A nanobody against arsenate reductase

The nanobody covers a largely helical, alanine-rich patch of a Pseudomonadota arsenate reductase, including a short loop and a few acidic side chains. All structures and outcomes here come from computation, and none has been measured experimentally.

Target sequence: MSVVLYHNPKCSTSRNALALLREQGVEPTVVEYLKTGWDRETLERLASRTGLGLSGLLRKKEADAKALLDAGADDEAILAAAIAQPILIERPIVETDKGAVIGRPVERVLEVL

Starting nanobody: QLQLVESGGGLVQAGGSLRLSCTASGSVYDMGWFRQGPGKEREFVAYIFLRTGSTYYADSVKGRFTISRDNAKNTLYLQMNSLKSEDTAVYYCAAIVLDPRARIVWGKGTRVTVSS

This is the structural model for those sequences.
Amino acid sequence: MSVVLYHNPKCSTSRNALALLREQGVEPTVVEYLKTGWDRETLERLASRTGLGLSGLLRKKEADAKALLDAGADDEAILAAAIAQPILIERPIVETDKGAVIGRPVERVLEVL
Amino acid sequence: QLQLVESGGGLVQAGGSLRLSCTASGSVYDMGWFRQGPGKEREFVAYIFLRTGSTYYADSVKGRFTISRDNAKNTLYLQMNSLKSEDTAVYYCAAIVLDPRARIVWGKGTRVTVSS
């Protein structure tokens, strides 16, 4: 099973997601998205596979992400902003052959294993 | 309807400099620069989040390009130094506007050609 974790090592929920995957015997491919950045294809895929849409991927705790949500930003505006500032996307995200999920609460990562 | 007017493109020798300008006709939420080189997809160059003042750059331009804004003139700038042939592209100004919801608006682009 191919498992990808979109990870921020400074985030406790993201670290807990990694630990939970390992407890299940899974060693994910870890993507530190703050270092690699996002591309359009990946964000569109995650928006679809989570069922949340691009707006549902935004991290509300980030002032710029909350501003986009409050203003009802369209997909192209969200893409441009998130590519420019990767932290705007919520973490952790786990993607597998079964789908993708935001691990909040962290136990949700089990839904796609 | 918001309009974005770019200027400052042209032909320049490698190692040279250009400054691009983009004037918005109305209120904008955020602004940025993207570019499209020959045979390539449009790619991110630089962005400024106007509410926070935070600036971001593609790795390929860090240390050479500087994005800035003159709020009084509603104008975005891109100072491009140490230009390389790889920087040859059409440069597009982009802005996020509220009308009635936040959406992106693109300028028509300004061509930059870097000769060796």

Numbering is sequential along each chain and follows no antibody scheme. Every substitution is in the binder and is made on the current lead, the best design at that point.

The mutant I96W alters a CDR3 isoleucine that rests against target A77. If it is applied, binding is predicted to go down. No reliable bound structure emerges, but a plausible reading is that the indole needs more room than the target helix leaves.

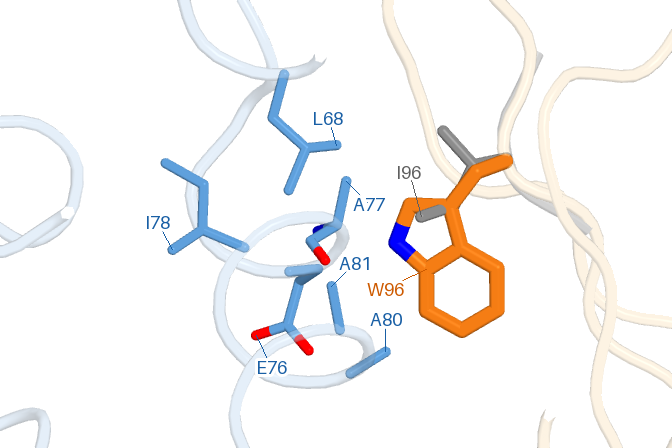
I96W overlaid on the earlier pose near target A77 and A80, with the old side chain gray, the new one orange and target residues blue. These views use one predicted model apiece and draw its polar contacts as dashes; the discussion ignores those that don't recur across predictions.

Y29L replaces a CDR1 tyrosine that lies against target A67 and hydrogen-bonds to its backbone. The predicted result is a gain in binding, and this becomes the current lead. The leucine makes no lasting target contact, while binder R51 gains a salt bridge to target D64. The benefit may be indirect, with the smaller side chain letting neighboring loops settle differently.

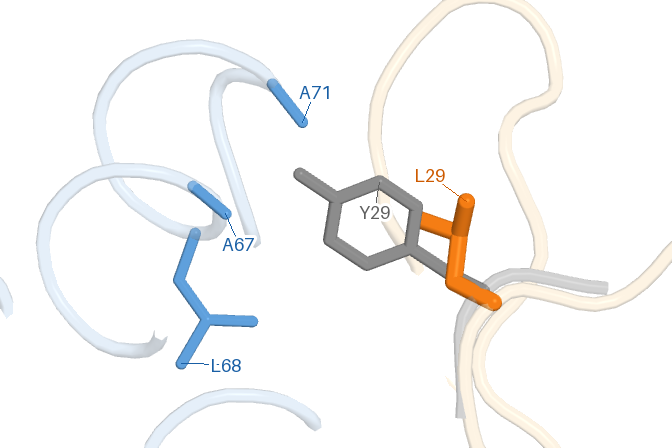
Y29L beside target A67, L68 and A71.

P100G replaces a CDR3 proline that has no consistent contact with the target. The modeled complex suggests that binding is essentially unchanged, so proline stays. Glycine also makes no lasting contact. Binder Y47 picks up target A80 while binder L98 loses target A71, shifts that may offset each other.

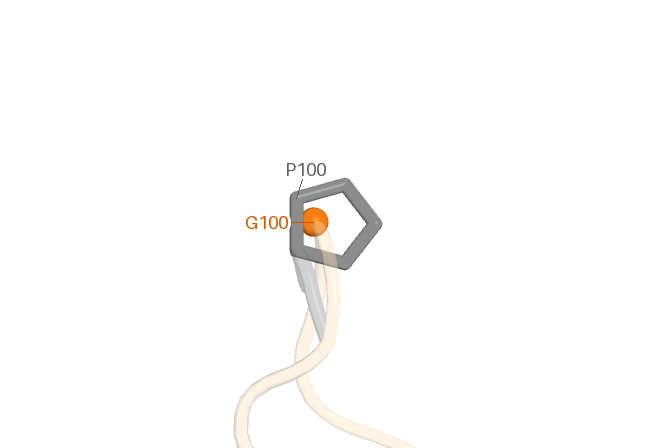
P100G, with no target residue near enough to draw.

I96Y puts a phenol ring where isoleucine meets target A77. With this substitution, binding is expected to fall sharply. The mutant cannot be placed on the target with confidence. As with tryptophan, the likely difficulty is a bulky ring in a tight space.

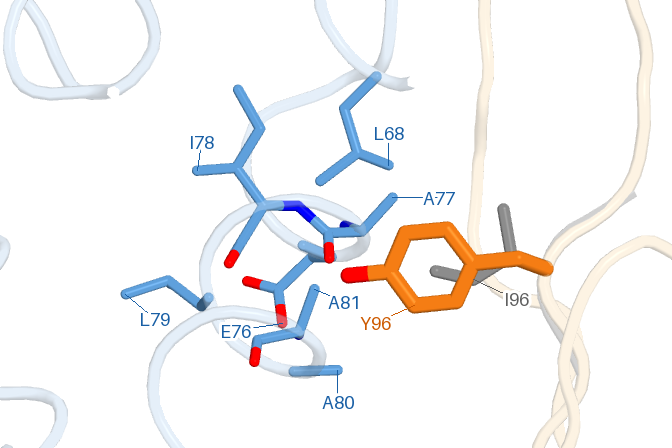
I96Y overlaid on the earlier pose near target E76, A77 and A80.

I104L changes the branching of a late CDR3 residue that contacts target E76 and A77. Computed binding improves, and the mutant becomes the current lead. Leucine keeps target E76 and trades A77 for A80. Moving the branch one carbon outward probably fits the same hydrophobic bulk better along the helix.

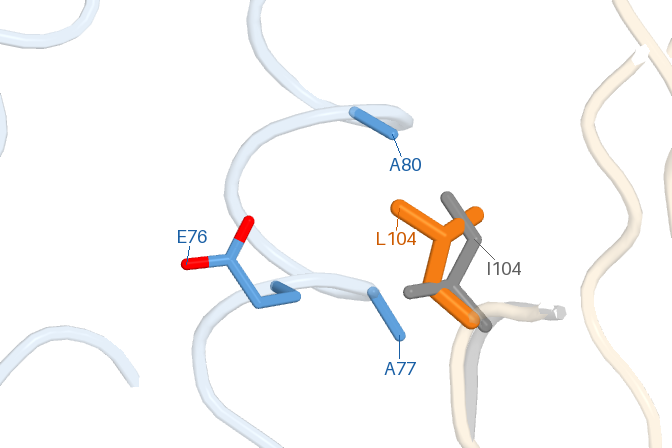
I104L against target E76, A77 and A80.

L98W enlarges a CDR3 leucine that only grazes target A71. The modeled complex suggests that this loosens binding. Tryptophan does sit more fully against that alanine, so the contacts do not explain the loss.

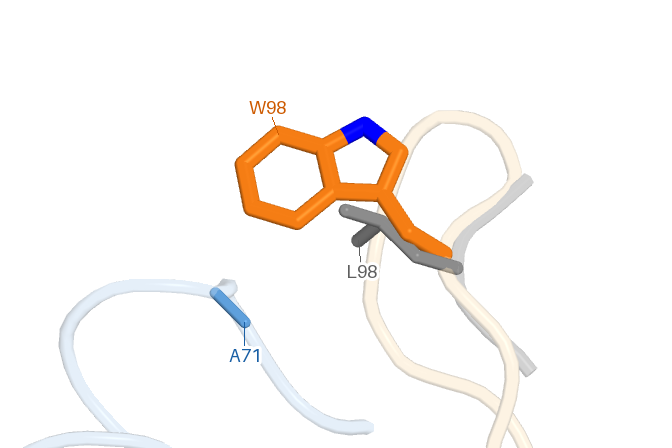
L98W next to target A71.

R51G removes a CDR2 side chain that, in the current lead, leans on target A63. If it is applied, predicted binding goes down, so arginine is retained. Glycine has no stable hold on the target. The lost contact, or the loss of positive charge near target D64, may be the cost in this background.

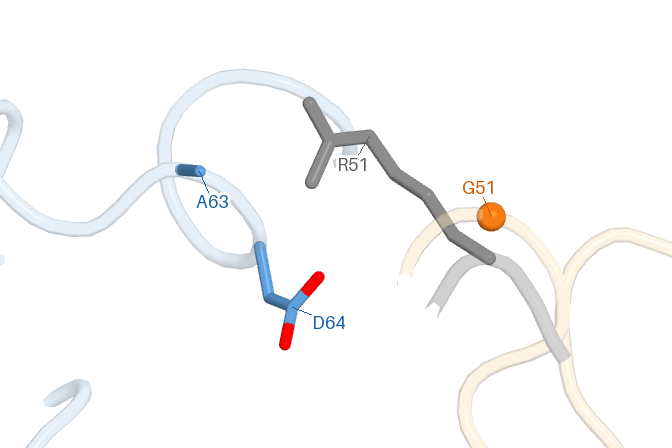
R51G near target A63 and D64.

A102L+R103L changes adjacent CDR3 residues. Binder A102 nestles against target A71 and A73 and makes backbone-to-backbone hydrogen bonds with A71 and D74, while binder R103 brushes target D74 and A77. The predicted result is a large loss relative to the current lead, with no dependable pose. Leucine at 102 might crowd the backbone pairing, and removing a positive charge near target D74 might also hurt, but the pair does not separate these effects.

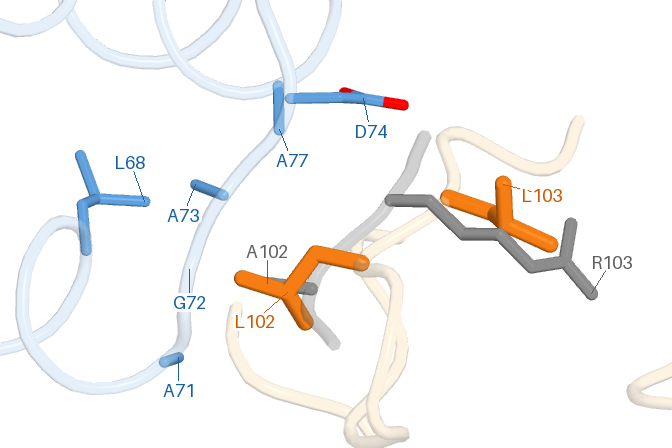
A102L+R103L beside target A71, G72, A73 and D74.

L104Y puts an aromatic ring in place of the leucine lying on target E76 and A80. Modeling suggests that this greatly loosens binding. The bound arrangement is uncertain, though a site that accepts isoleucine and leucine may be too confined for the longer, rigid tyrosine.

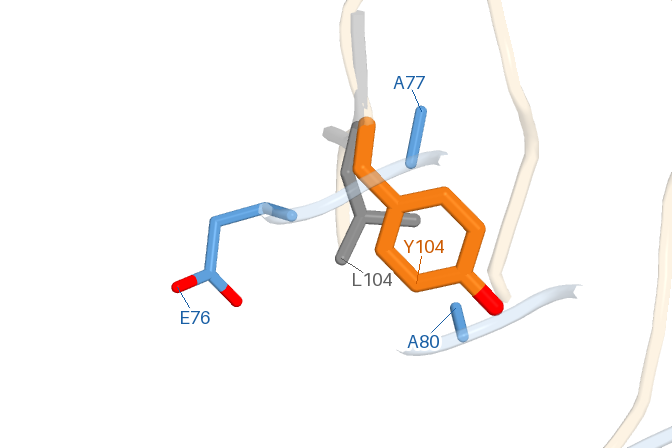
L104Y with target E76, A77 and A80.

Y56I replaces a tyrosine at the end of CDR2 that covers target A84 and Q85 and hydrogen-bonds to the glutamine. With this change, binding is predicted to drop steeply, and no trustworthy pose is found. Isoleucine offers neither a flat ring nor a hydroxyl, so it probably cannot reproduce that mix of packing and polar contact.

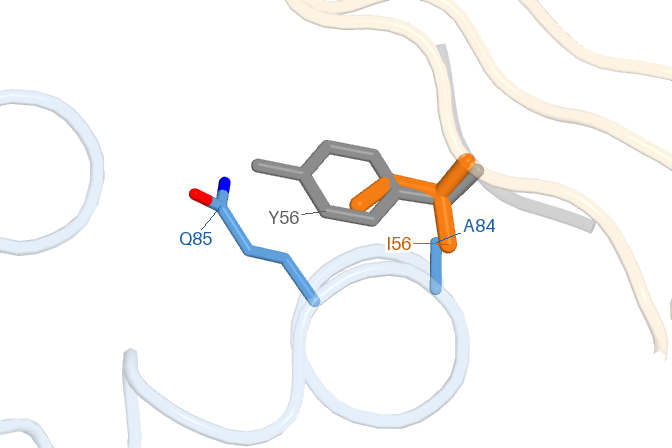
Y56I beside target A84 and Q85.

Y47W+F49W enlarges two aromatics at the start of CDR2. Binder Y47 touches target A81 and A84, and binder F49 lies among target D64, A81, Q85 and L88. The computed result is parity with the current lead, and neither substitution is kept. W47 holds only target A84, while W49 contacts target L68 and D64, hydrogen-bonding to the latter. The new interactions may roughly repay those given up.

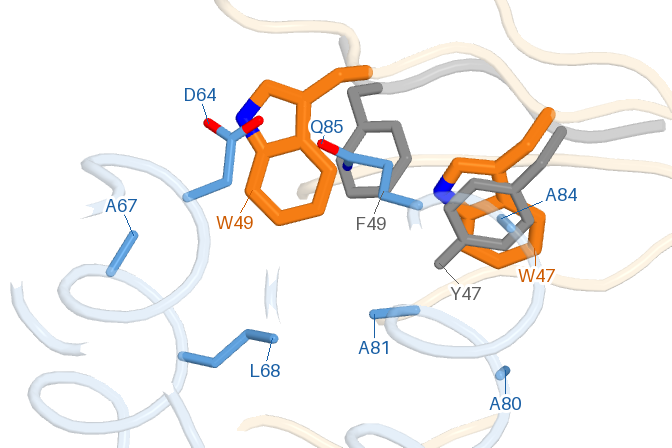
Y47W+F49W among target D64, L68, A81 and A84.

I96K+R103K places lysines where binder I96 meets target A77 and where binder R103 skims target D74 and A77. The modeling points to much looser binding and leaves the pose unresolved. A long, charged side chain in the snug nonpolar site at 96 is a reasonable suspect, although neither substitution is tested alone.

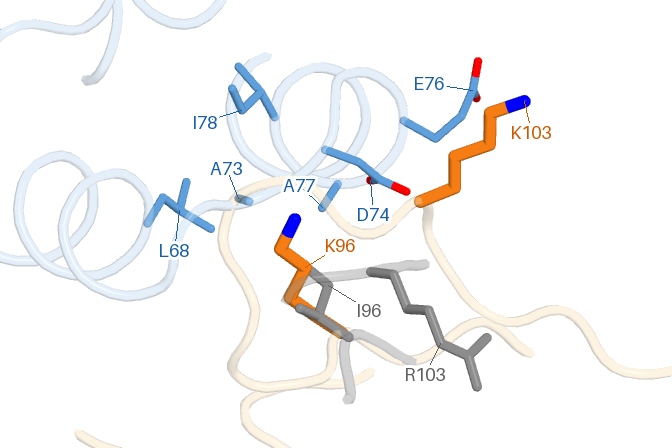
I96K+R103K overlaid on the earlier pose near target D74, E76 and A77.

I96V trims one carbon from the isoleucine facing target A77. If it is applied, predicted binding goes up substantially, making this the current lead. Valine still contacts target A77, binder L104 now reaches that alanine too, and binder R101 leaves target G72. A smaller residue probably lets CDR3 seat more closely, which fits the losses in every mutant with a larger one here.

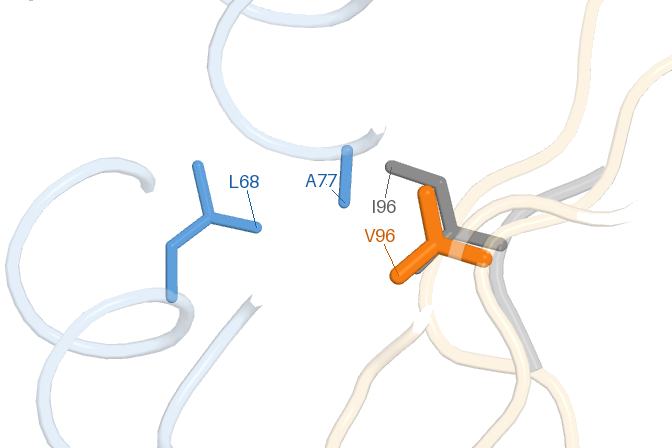
I96V with target L68 and A77.

F49N swaps the ring lying among target D64, A81, Q85 and L88 for a small amide. The result is a large predicted loss of binding. Asparagine hydrogen-bonds to target D64 but gives up the ring's packing, and binder Y47 loses target A80. The polar bond appears to be poor compensation for that nonpolar coverage.

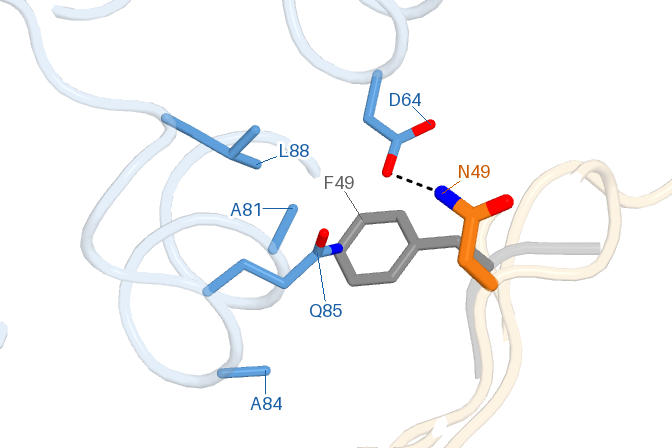
F49N facing target D64, A81, Q85 and L88.

R51G+L98I changes two residues now at the fringe of the interface: binder R51 lightly touches target A63 and A67, and binder L98 grazes target A71. The modeled complex suggests that the pair tightens binding, and both substitutions enter the current lead. Neither new residue keeps a target contact, so contacts leave the gain unexplained. R51G alone was unfavorable in an earlier lead, but the background has changed and L98I is not tested alone, so neither can take the credit.

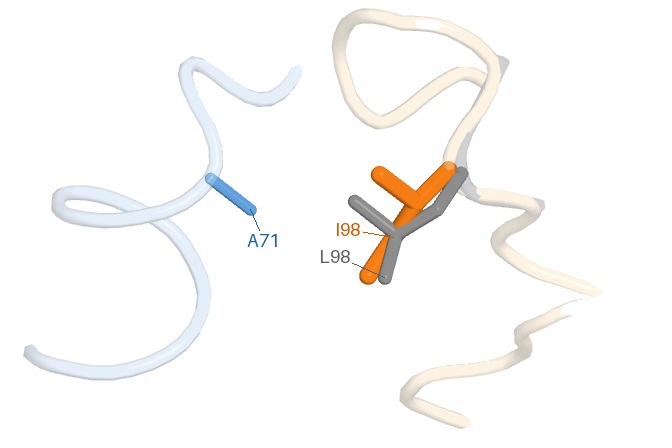
The L98I substitution near target A71.

F49D puts a carboxylate in place of the ring that now spans target D64, A81, A84, Q85 and L88. With it, binding is expected to go down markedly, and the mutant has no convincing pose. Loss of the hydrophobic ring is the likely cause, perhaps compounded by repulsion from target D64.

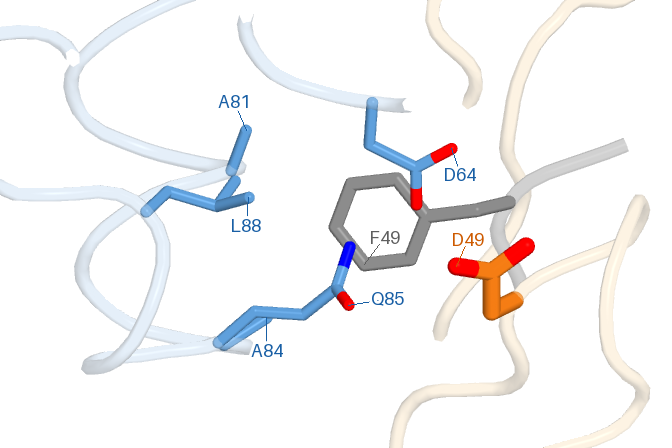
F49D among target D64, A81, A84, Q85 and L88.

D30G removes a CDR1 side chain in only marginal contact with target L68 and A81. The computed result is a large loss relative to the current lead. Glycine makes no persistent contact, binder Y47 loses target A80 and A81, and binder L104 loses a backbone hydrogen bond to target D74. Such scattered effects suggest that the aspartate helps organize the binding loops.

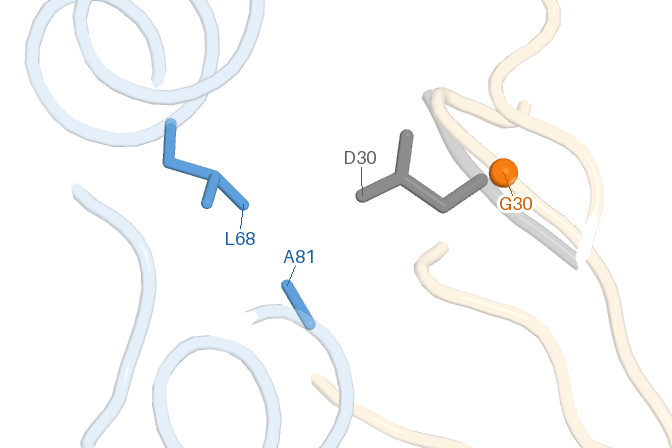
D30G near target L68 and A81.

F49K gives a positive charge to the position where phenylalanine contacts target D64, A81, A84, Q85 and L88. Modeling suggests that this loosens binding severely, and it yields no reliable complex. Any attraction to target D64 seems unable to replace the ring, in keeping with the asparagine and aspartate mutants.

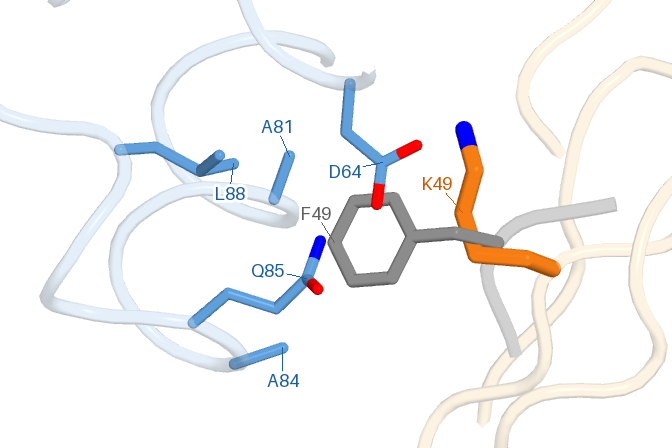
F49K beside target D64, A81, A84, Q85 and L88.

The best design overall is Y29L+R51G+I96V+L98I+I104L. Its interface is confidently modeled, and it is predicted to bind far better than the starting nanobody.

Final nanobody: QLQLVESGGGLVQAGGSLRLSCTASGSVLDMGWFRQGPGKEREFVAYIFLGTGSTYYADSVKGRFTISRDNAKNTLYLQMNSLKSEDTAVYYCAAVVIDPRARLVWGKGTRVTVSS

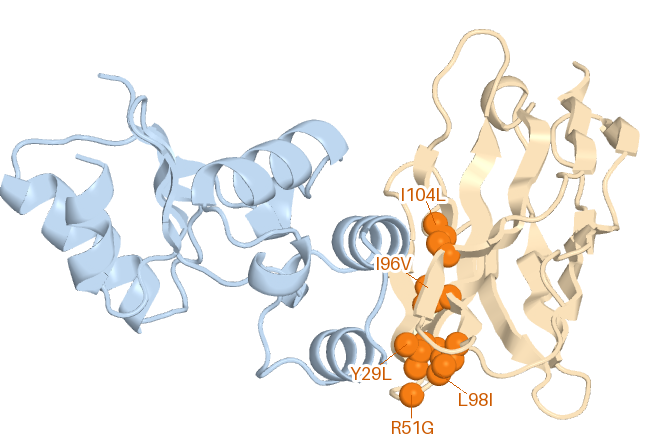
The whole final complex, with the target pale blue, the binder pale orange and side chains that differ from the start as orange spheres.

The predictions favor a binder that lays aromatic rings across the target's small helical side chains. Binder F34, F44, Y47, F49 and Y56 cover the stretch from target A80 to L88, though the first two are untested. Position 49 favors an aromatic ring, and position 56 favors tyrosine, with its hydrogen bond to target Q85. In CDR3 the preference is for compact aliphatic residues: valine at 96 against target A77, leucine at 104 along target E76, A77 and A80, and probably alanine at 102, whose backbone pairs with target A71 and D74.

Around that core, the favored design has binder L29 against target L68 and binder T52 hydrogen-bonded to target D64. It carries G51 and I98 together, and keeps D30 despite its slight direct contact. The predictions argue against bulky rings at binder positions 96, 98 and 104, against disturbing the 102 and 103 pair with leucines, and against trading the ring at 49 for a small polar or charged side chain, even one that could pair with target D64.